Designing a minibinder against a DUF1844 domain-containing protein

The target is a DUF1844 domain-containing protein from a hydrothermal vent metagenome.

Target sequence: MSTEKTEDTEDLLKDSGSARGVNLGADEGSVDDTLPAPEFTTFIYSLSTTALMQMGEIDNPETNKKDKNYQLAKHTIDLLDMLKEKTKNNLTEEESKLMEGVLYDLRTCYCKIVG

Starting binder sequence: MKSKKERRAALRAALKAAKLRLKISKQVYKQYQKDVKAGVEPSIPGMLPKGYPDLDELNRRTVAFDKAQVLILEALLA

Computed backbone of the complex, before any changes:
């Protein structure tokens, strides 16, 4: 009955479900499952691409400009470093490699731009 | 919190940020797909470490996650 659609990338406003109940924690299987479970890897990846945009490596898709803000980029990188510390010894090997690789790449990029 | 008004303003700011986040992840995924089909190195610097097992799946899941954040925040502001 319910289809496990990955997403409608073109149709963000299609099904707004105006009144969100507290049924987001669907452990029964009959409730709404259009909201994917949070995953550590997607959260970290999202933060990393945000930092890239803030450094001007990705255009701001709303303005089509490089809306640089190195202070925010530094803050985002520091947030990732804090998350690494808070999750120390609590990550899978894959998650740990992602975290380390993301931070290395972002700091390398930041140093080339700023300094 | 000081007021309902301040809380709603924070939610509107969060929604704006979430919509931007979703546009970024869609843009990144489109560029990744282009690069893979062209057989070239990913053009966005600071990509994940080499050997990450499924970048296509990671990008798809990230778009889905960002879309979910938009939907949640829209519901909270409705």

All structures and binding outcomes described here are computational predictions, and none has been measured.

Trial 1. With Q27K in the binder's first helix and P45V in its loop, the modelled interface improves. Q27 hydrogen-bonds to the backbone of target D59, whereas K27 lies against target I58. P45 only grazes target E57, but V45 packs against both L52 and E57 of the target. Added nonpolar contact may explain the gain, although the pose also shifts and neither substitution is tested alone. Both are kept, and this design becomes the baseline for comparison.

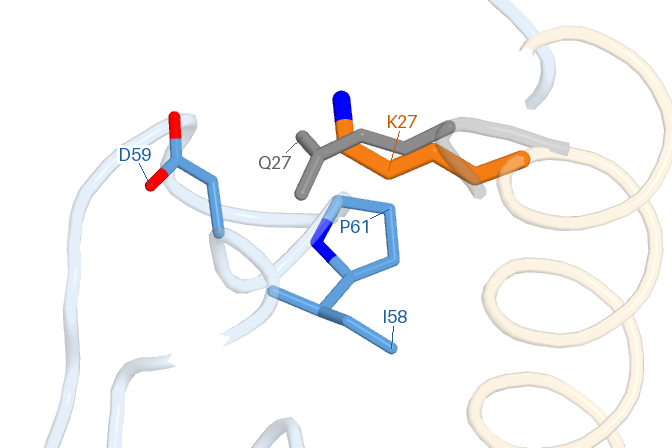
Q27K beside target I58, D59 and P61, with the old side chain in gray, the new one in orange and target residues in blue. These views use one predicted model apiece and draw its polar contacts as dashes; only those that persist from model to model count as bonds in the text.

Trial 2. K23Y in the first helix and L58V in the second are predicted to destabilize the complex greatly. In the baseline, K23 rests on target P61 and E62 and forms a salt bridge with the latter, while L58 meets target T41 and Y45. Tyrosine lacks lysine's charge and valine has less reach than leucine, so both sites could suffer. The variant cannot be placed reliably, leaving its contacts unknown, and it is discarded.

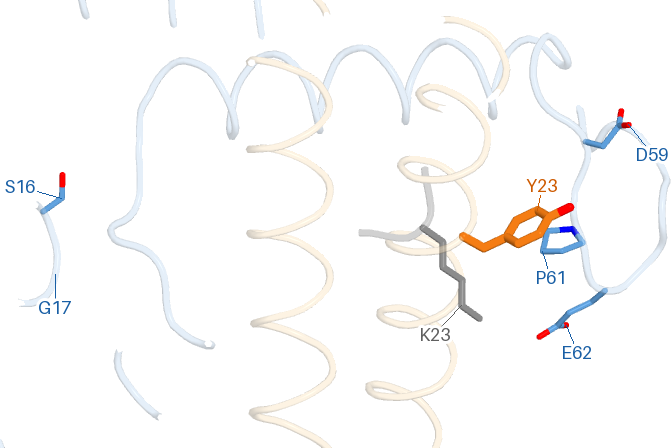
K23Y shown with target residues including D59, P61 and E62.

Trial 3. P49A in the loop, together with D66N in the second helix, is predicted to boost binding. P49 sits against target K97 and L98, while A49 merely brushes target Y45. N66 preserves the hydrogen bond to target S46. Elsewhere in the loop, binder I44 gains target E57, and binder L48 gains target S48 and V102. Removing a rigid proline may let the loop settle, though the lost charge at position 66 could also contribute. Both substitutions join the baseline.

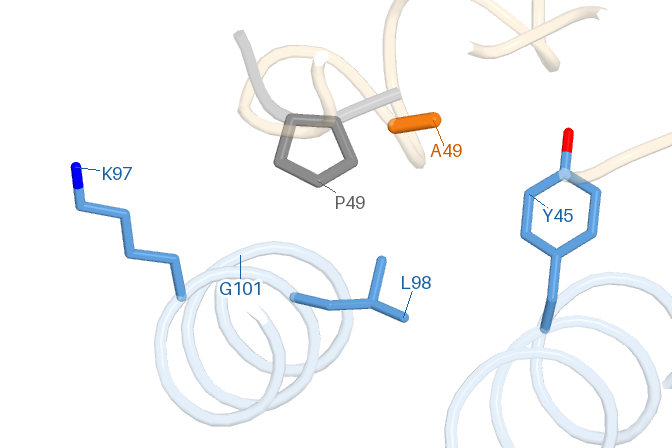
P49A near target Y45, K97, L98 and G101.

Trial 4. I24V in the first helix and I44Y in the loop leave predicted binding about the same. V24 reaches target T49, M53 and P61 just as I24 does, and binder L20 picks up M53 too. Position 44 trades target E57 for I58. A slightly smaller branched side chain seems adequate at position 24, but the pair offers no clear advantage and is not kept.

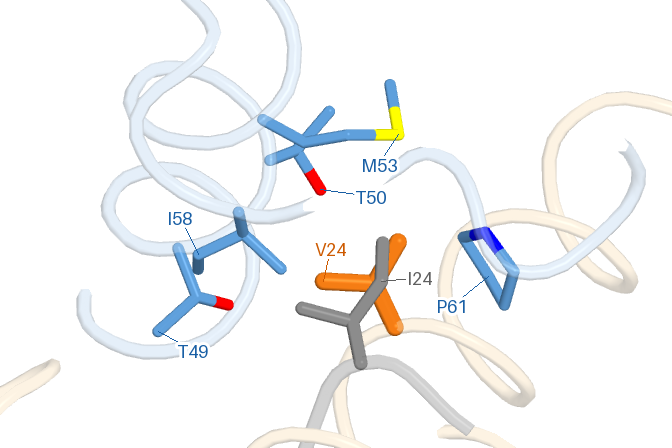
I24V among target T49, T50, M53, I58 and P61.

Trial 5. When I24F is paired with F65M in the second helix, the modelled interface deteriorates. F24 retains target M53 and P61 but loses T49, while M65 adds target F43 to the T42 contact made by F65. The binder moves, and its L48 parts from target V102. The aromatic ring may fit poorly where isoleucine and valine both sit comfortably, although M65 could share the blame. The baseline stands.

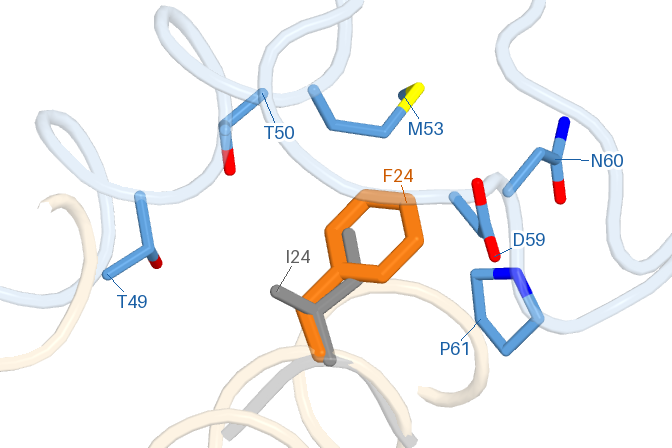
I24F near target T49, M53 and P61, with the old binder superimposed on the new pose.

Trial 6. R61N and T62L, neighbors in the second helix, are predicted to diminish binding. R61 forms a salt bridge with target E39, whereas N61 only skims target E39 and T42. L62 keeps threonine's contacts with target Y45 and S46 and adds T42, yet binder N66 loses its hydrogen bond to S46. The larger leucine may disturb this polar spot, but its effect cannot be separated from that of R61N. Neither is kept.

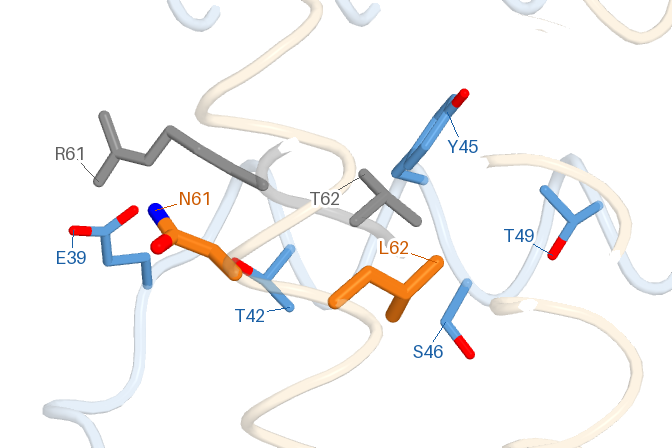
T62L and R61N with target E39, T42, Y45, S46 and T49.

Trial 7. Combining L20Y in the first helix with N66M is predicted to destabilize the complex. L20 leans on target P61, while Y20 spreads over target M53, N60, P61 and E62 and hydrogen-bonds to N60. M66, however, gives up the hydrogen bond to target S46 and hardly meets that residue. Losing this polar partner may outweigh the tyrosine's broader contact. The baseline is retained.

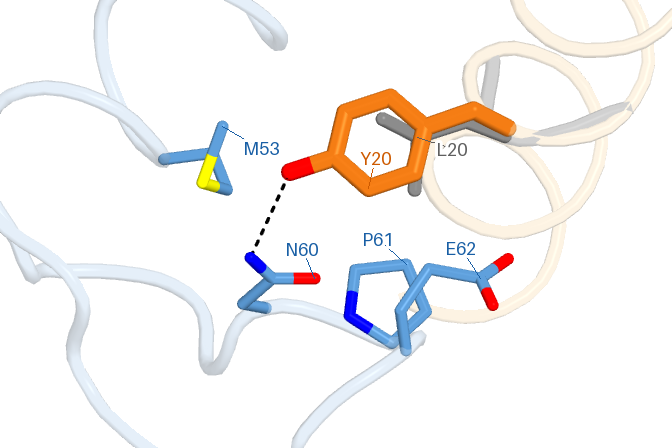
L20Y with target M53, N60, P61 and E62, the old binder overlaid on the new pose.

Trial 8. With R7Y in the first helix and T62S in the second, the modelled interface deteriorates. Neither residue at position 7 makes lasting contact with the target. S62 stays against target Y45 but loses threonine's packing on target S46, while binder L20 gains target M53. Taken with trial 6, this suggests that threonine's size and branching suit position 62, though both trials include another substitution. The pair is dropped.

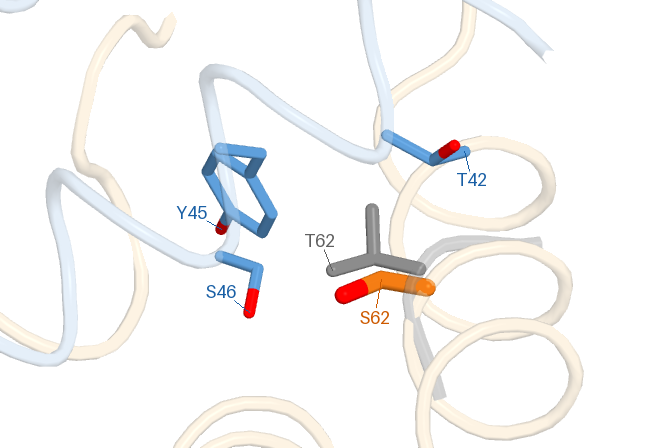
T62S beside target T42, Y45 and S46, with the old binder aligned to the new pose.

Trial 9. R7V and F65W make little difference to the predicted stability of the complex. Position 7 again has no steady partner, and W65 lies against target T42 just as F65 does. The larger ring finds nothing new to engage, which may be why it brings no benefit. The baseline is unchanged.

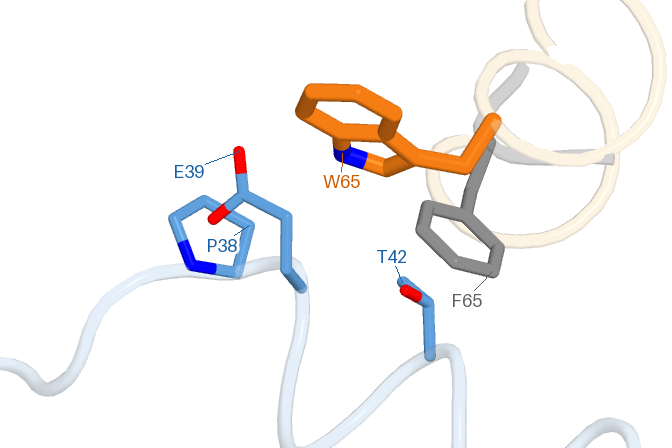
F65W near target P38, E39 and T42, with the old binder overlaid on the new pose.

Trial 10. The loop substitutions V45I and Y52F leave the modelled interface about as good as before. V45 has no persistent contact in this baseline, and I45 only grazes target Y45. F52 keeps tyrosine's packing against target T41 and L98 and adds E94, suggesting that the hydroxyl is dispensable here when the ring remains. Neither substitution is carried forward.

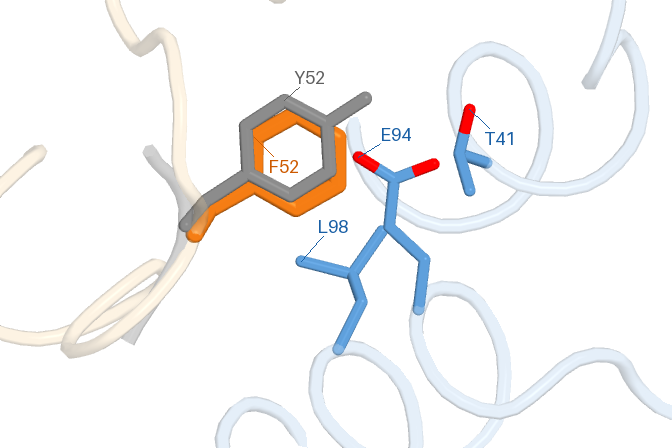
Y52F with target T41, E94 and L98, the old binder superimposed on the new pose.

Trial 11. L22Y in the first helix and R61D in the second are predicted to stabilize the complex. Position 22 makes no steady target contact before or after. R61D removes the salt bridge to target E39 and puts a negative charge near that glutamate, which would ordinarily be unfavorable. The contacts do not explain the gain, but the design evidently can do without this salt bridge in the model. Both substitutions enter the baseline.

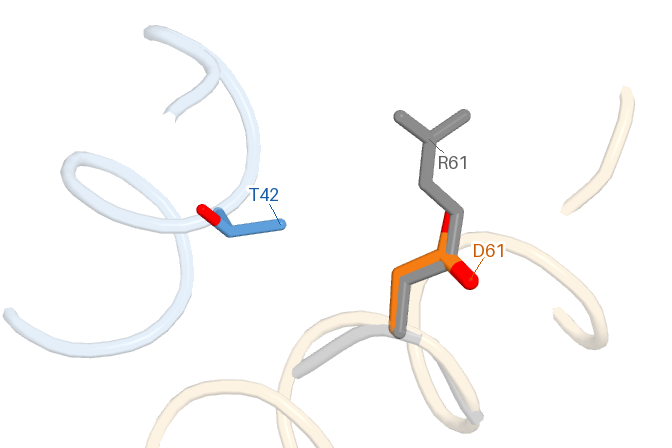
R61D and target T42, with the old binder aligned to the new pose.

Trial 12. K16L in the first helix and E74D in the second are predicted to diminish binding. K16 lightly touches target E62, while L16 has no regular partner, nor does either residue at position 74. Binder L20 loses target E62, and binder L58 gains target T42. Removing a positive charge near E62 might matter, but the contacts offer only a weak explanation. The baseline stays.

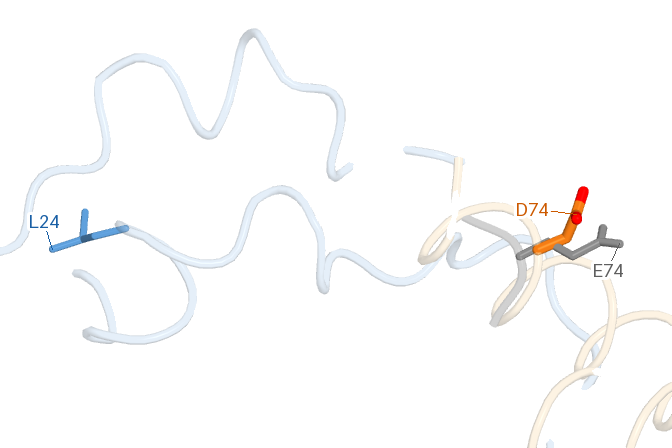
E74D shown with target L24.

Trial 13. With I24R in the first helix and L48F in the loop, the modelled interface deteriorates sharply. In the baseline, I24 covers target T49, M53 and P61, and L48 nestles among target Y45, S48, T49, L52, V102, D105 and L106. Arginine brings charge to a largely nonpolar patch, and phenylalanine may be too broad for the leucine's pocket. These remain conjectures, since the model finds no dependable placement for the variant. It is set aside.

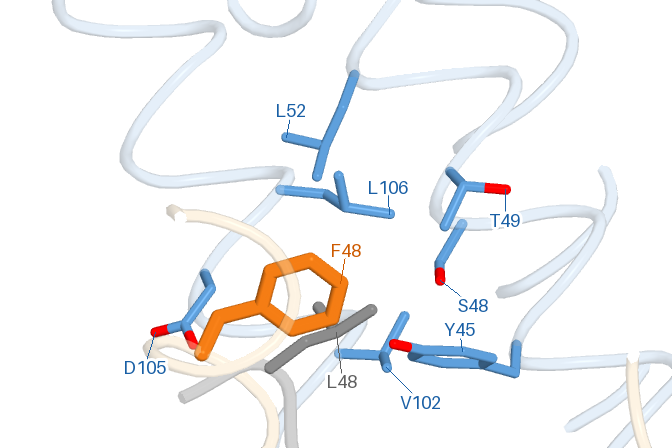
L48F with target Y45, S48, T49, L52, V102, D105 and L106.

Trial 14. M47K in the loop and L58Q in the second helix are predicted to diminish binding greatly. Position 47 just brushes target D105 in either form. L58 packs against target T41, Y45 and L98; Q58 loses L98 but hydrogen-bonds to the side chain and backbone of T41. The pose changes, and binder V28 leaves target Y45. New hydrogen bonds may be poor compensation for leucine's nonpolar bulk, a reading consistent with trial 2. Both substitutions are rejected.

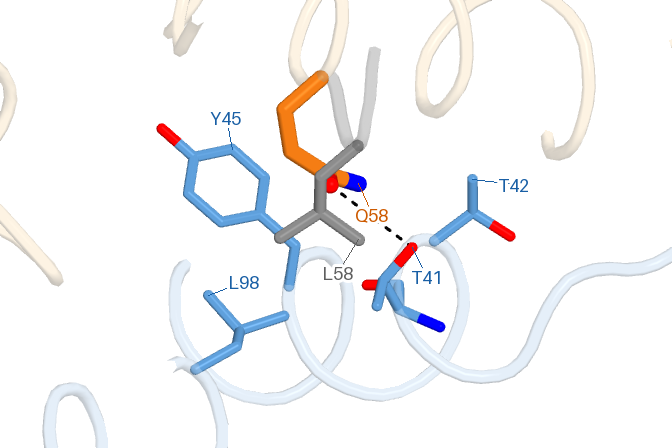
L58Q beside target T41, T42, Y45 and L98.

Trial 15. L48E, combined with the reversion N66D, is predicted to destabilize the complex severely. E48 holds none of the target contacts made by L48, plausibly because burying a carboxylate in that pocket is costly. The binder repositions, bringing its V45 onto target Y45 and its M47 onto target V102. D66 hydrogen-bonds to target S46, which N66 only grazes in this baseline, but these gains do not rescue the design. The baseline is kept.

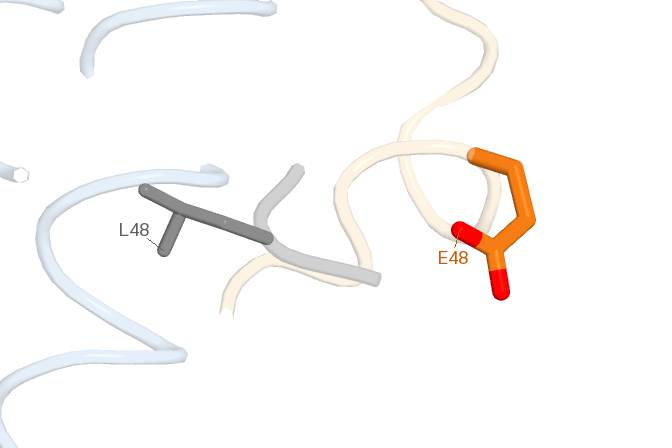
L48E with the old binder overlaid on the new pose and no target residue near enough to draw.

Trial 16. After L20V and Y22F, both in the first helix, the modelled interface deteriorates. L20 spans target P61 and E62, whereas V20 reaches only E62, and binder K23 stops packing against that glutamate. Binder L58 gains target T42. Since position 22 has no steady contact with either ring, the shorter side chain at 20 is the likelier cause. Neither substitution is retained.

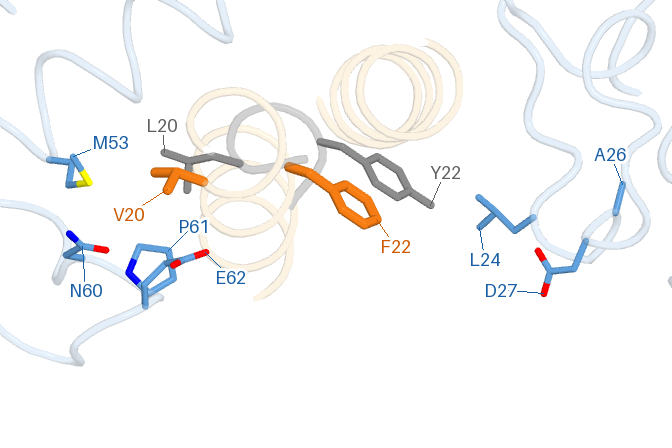
L20V and Y22F with target residues including M53, N60, P61 and E62.

Trial 17. P53M in the loop and F65L in the second helix are predicted to diminish binding. Proline and methionine alike make only glancing contact with target E94. F65 skims target P36 and P38 in this baseline, while L65 settles on target T42, as does binder L58 in the shifted pose. These contacts do not account for the decline, although proline may help shape the loop. The baseline holds.

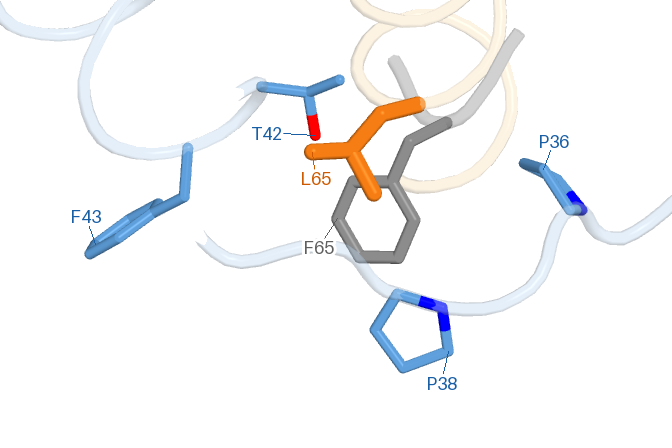
F65L near target P36, P38, T42 and F43.

Trial 18. With K26R in the first helix and F65Y in the second, predicted binding is essentially unchanged. Position 26 engages the target in neither form. As the pose moves, Y65 exchanges light contact with target P36 and P38 for packing on target T42 and F43. Extra packing at position 65 again comes without a clear benefit, and the pair is not adopted.

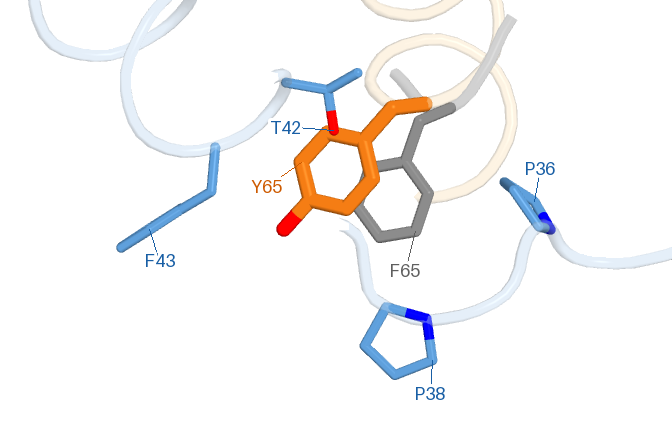
F65Y near target P36, P38, T42 and F43.

Trial 19. F65A and I72E, both in the second helix, are predicted to boost binding. F65 only brushes target P36 and P38, and A65 makes similarly faint contact with target T42. I72 rests on target L35, while E72 has no steady partner. The binder shifts, so shedding these peripheral hydrophobic groups may let it seat better, but the contacts alone do not explain the result. Both substitutions are kept.

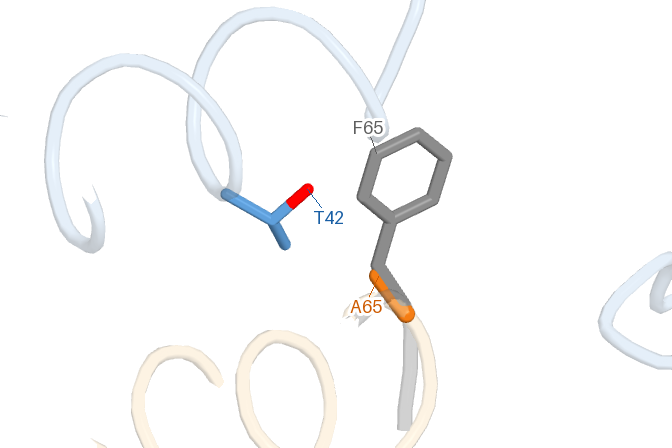
F65A and target T42, with the old binder superimposed on the new pose.

The design from trial 19 is the best overall, carrying L22Y, Q27K, P45V, P49A, R61D, F65A, D66N and I72E. Its interface is modelled with confidence and improves greatly on the starting one.

Final binder sequence: MKSKKERRAALRAALKAAKLRYKISKKVYKQYQKDVKAGVEPSIVGMLAKGYPDLDELNRDTVAANKAQVLELEALLA

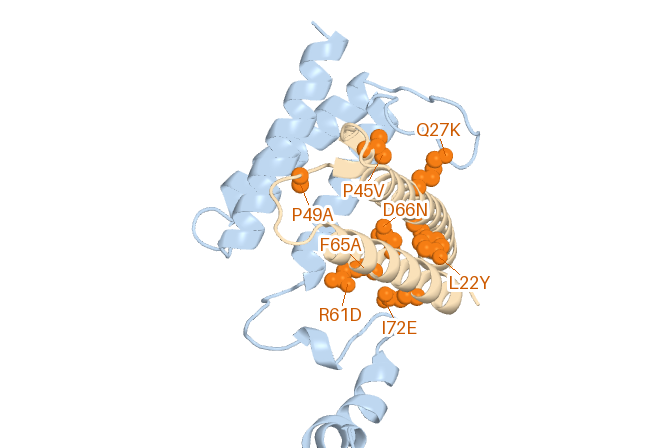
The final complex, with the target in pale blue, the binder in pale orange and side chains that differ from the start as orange spheres.

For this target, the predictions favor well-fitted aliphatic side chains at the center of the interface. Binder L48 occupies the pocket formed by target Y45, S48, T49, L52, V102 and D105. Binder L58 lies against target T41 and Y45, and binder I24, where valine also appears acceptable, covers target T49, M53 and P61. Because substitutions come in pairs throughout, preferences at single positions are inferences.

Around this center, the predictions favor leucine at binder position 20 and lysine at 23 against target P61 and E62, threonine at binder position 62, and a hydrogen-bonding side chain at 66 facing target S46. Binder K27 and V45 both meet target I58, and the backbone of the small binder A49 hydrogen-bonds to target D105. Tyrosine or phenylalanine serves at binder position 52, beside target E94 and L98. Binder V28 and N59 also engage target Y45, but no trial varies them.

The predictions argue against charged or aromatic replacements at binder positions 24 and 48, a shorter or polar residue at 58, and leucine or serine at 62. They show no need for a large side chain at binder position 65, a hydrophobic one at 72, or a salt bridge to target E39. Preserving the fit of the central side chains appears to count for more than adding contacts at the edge.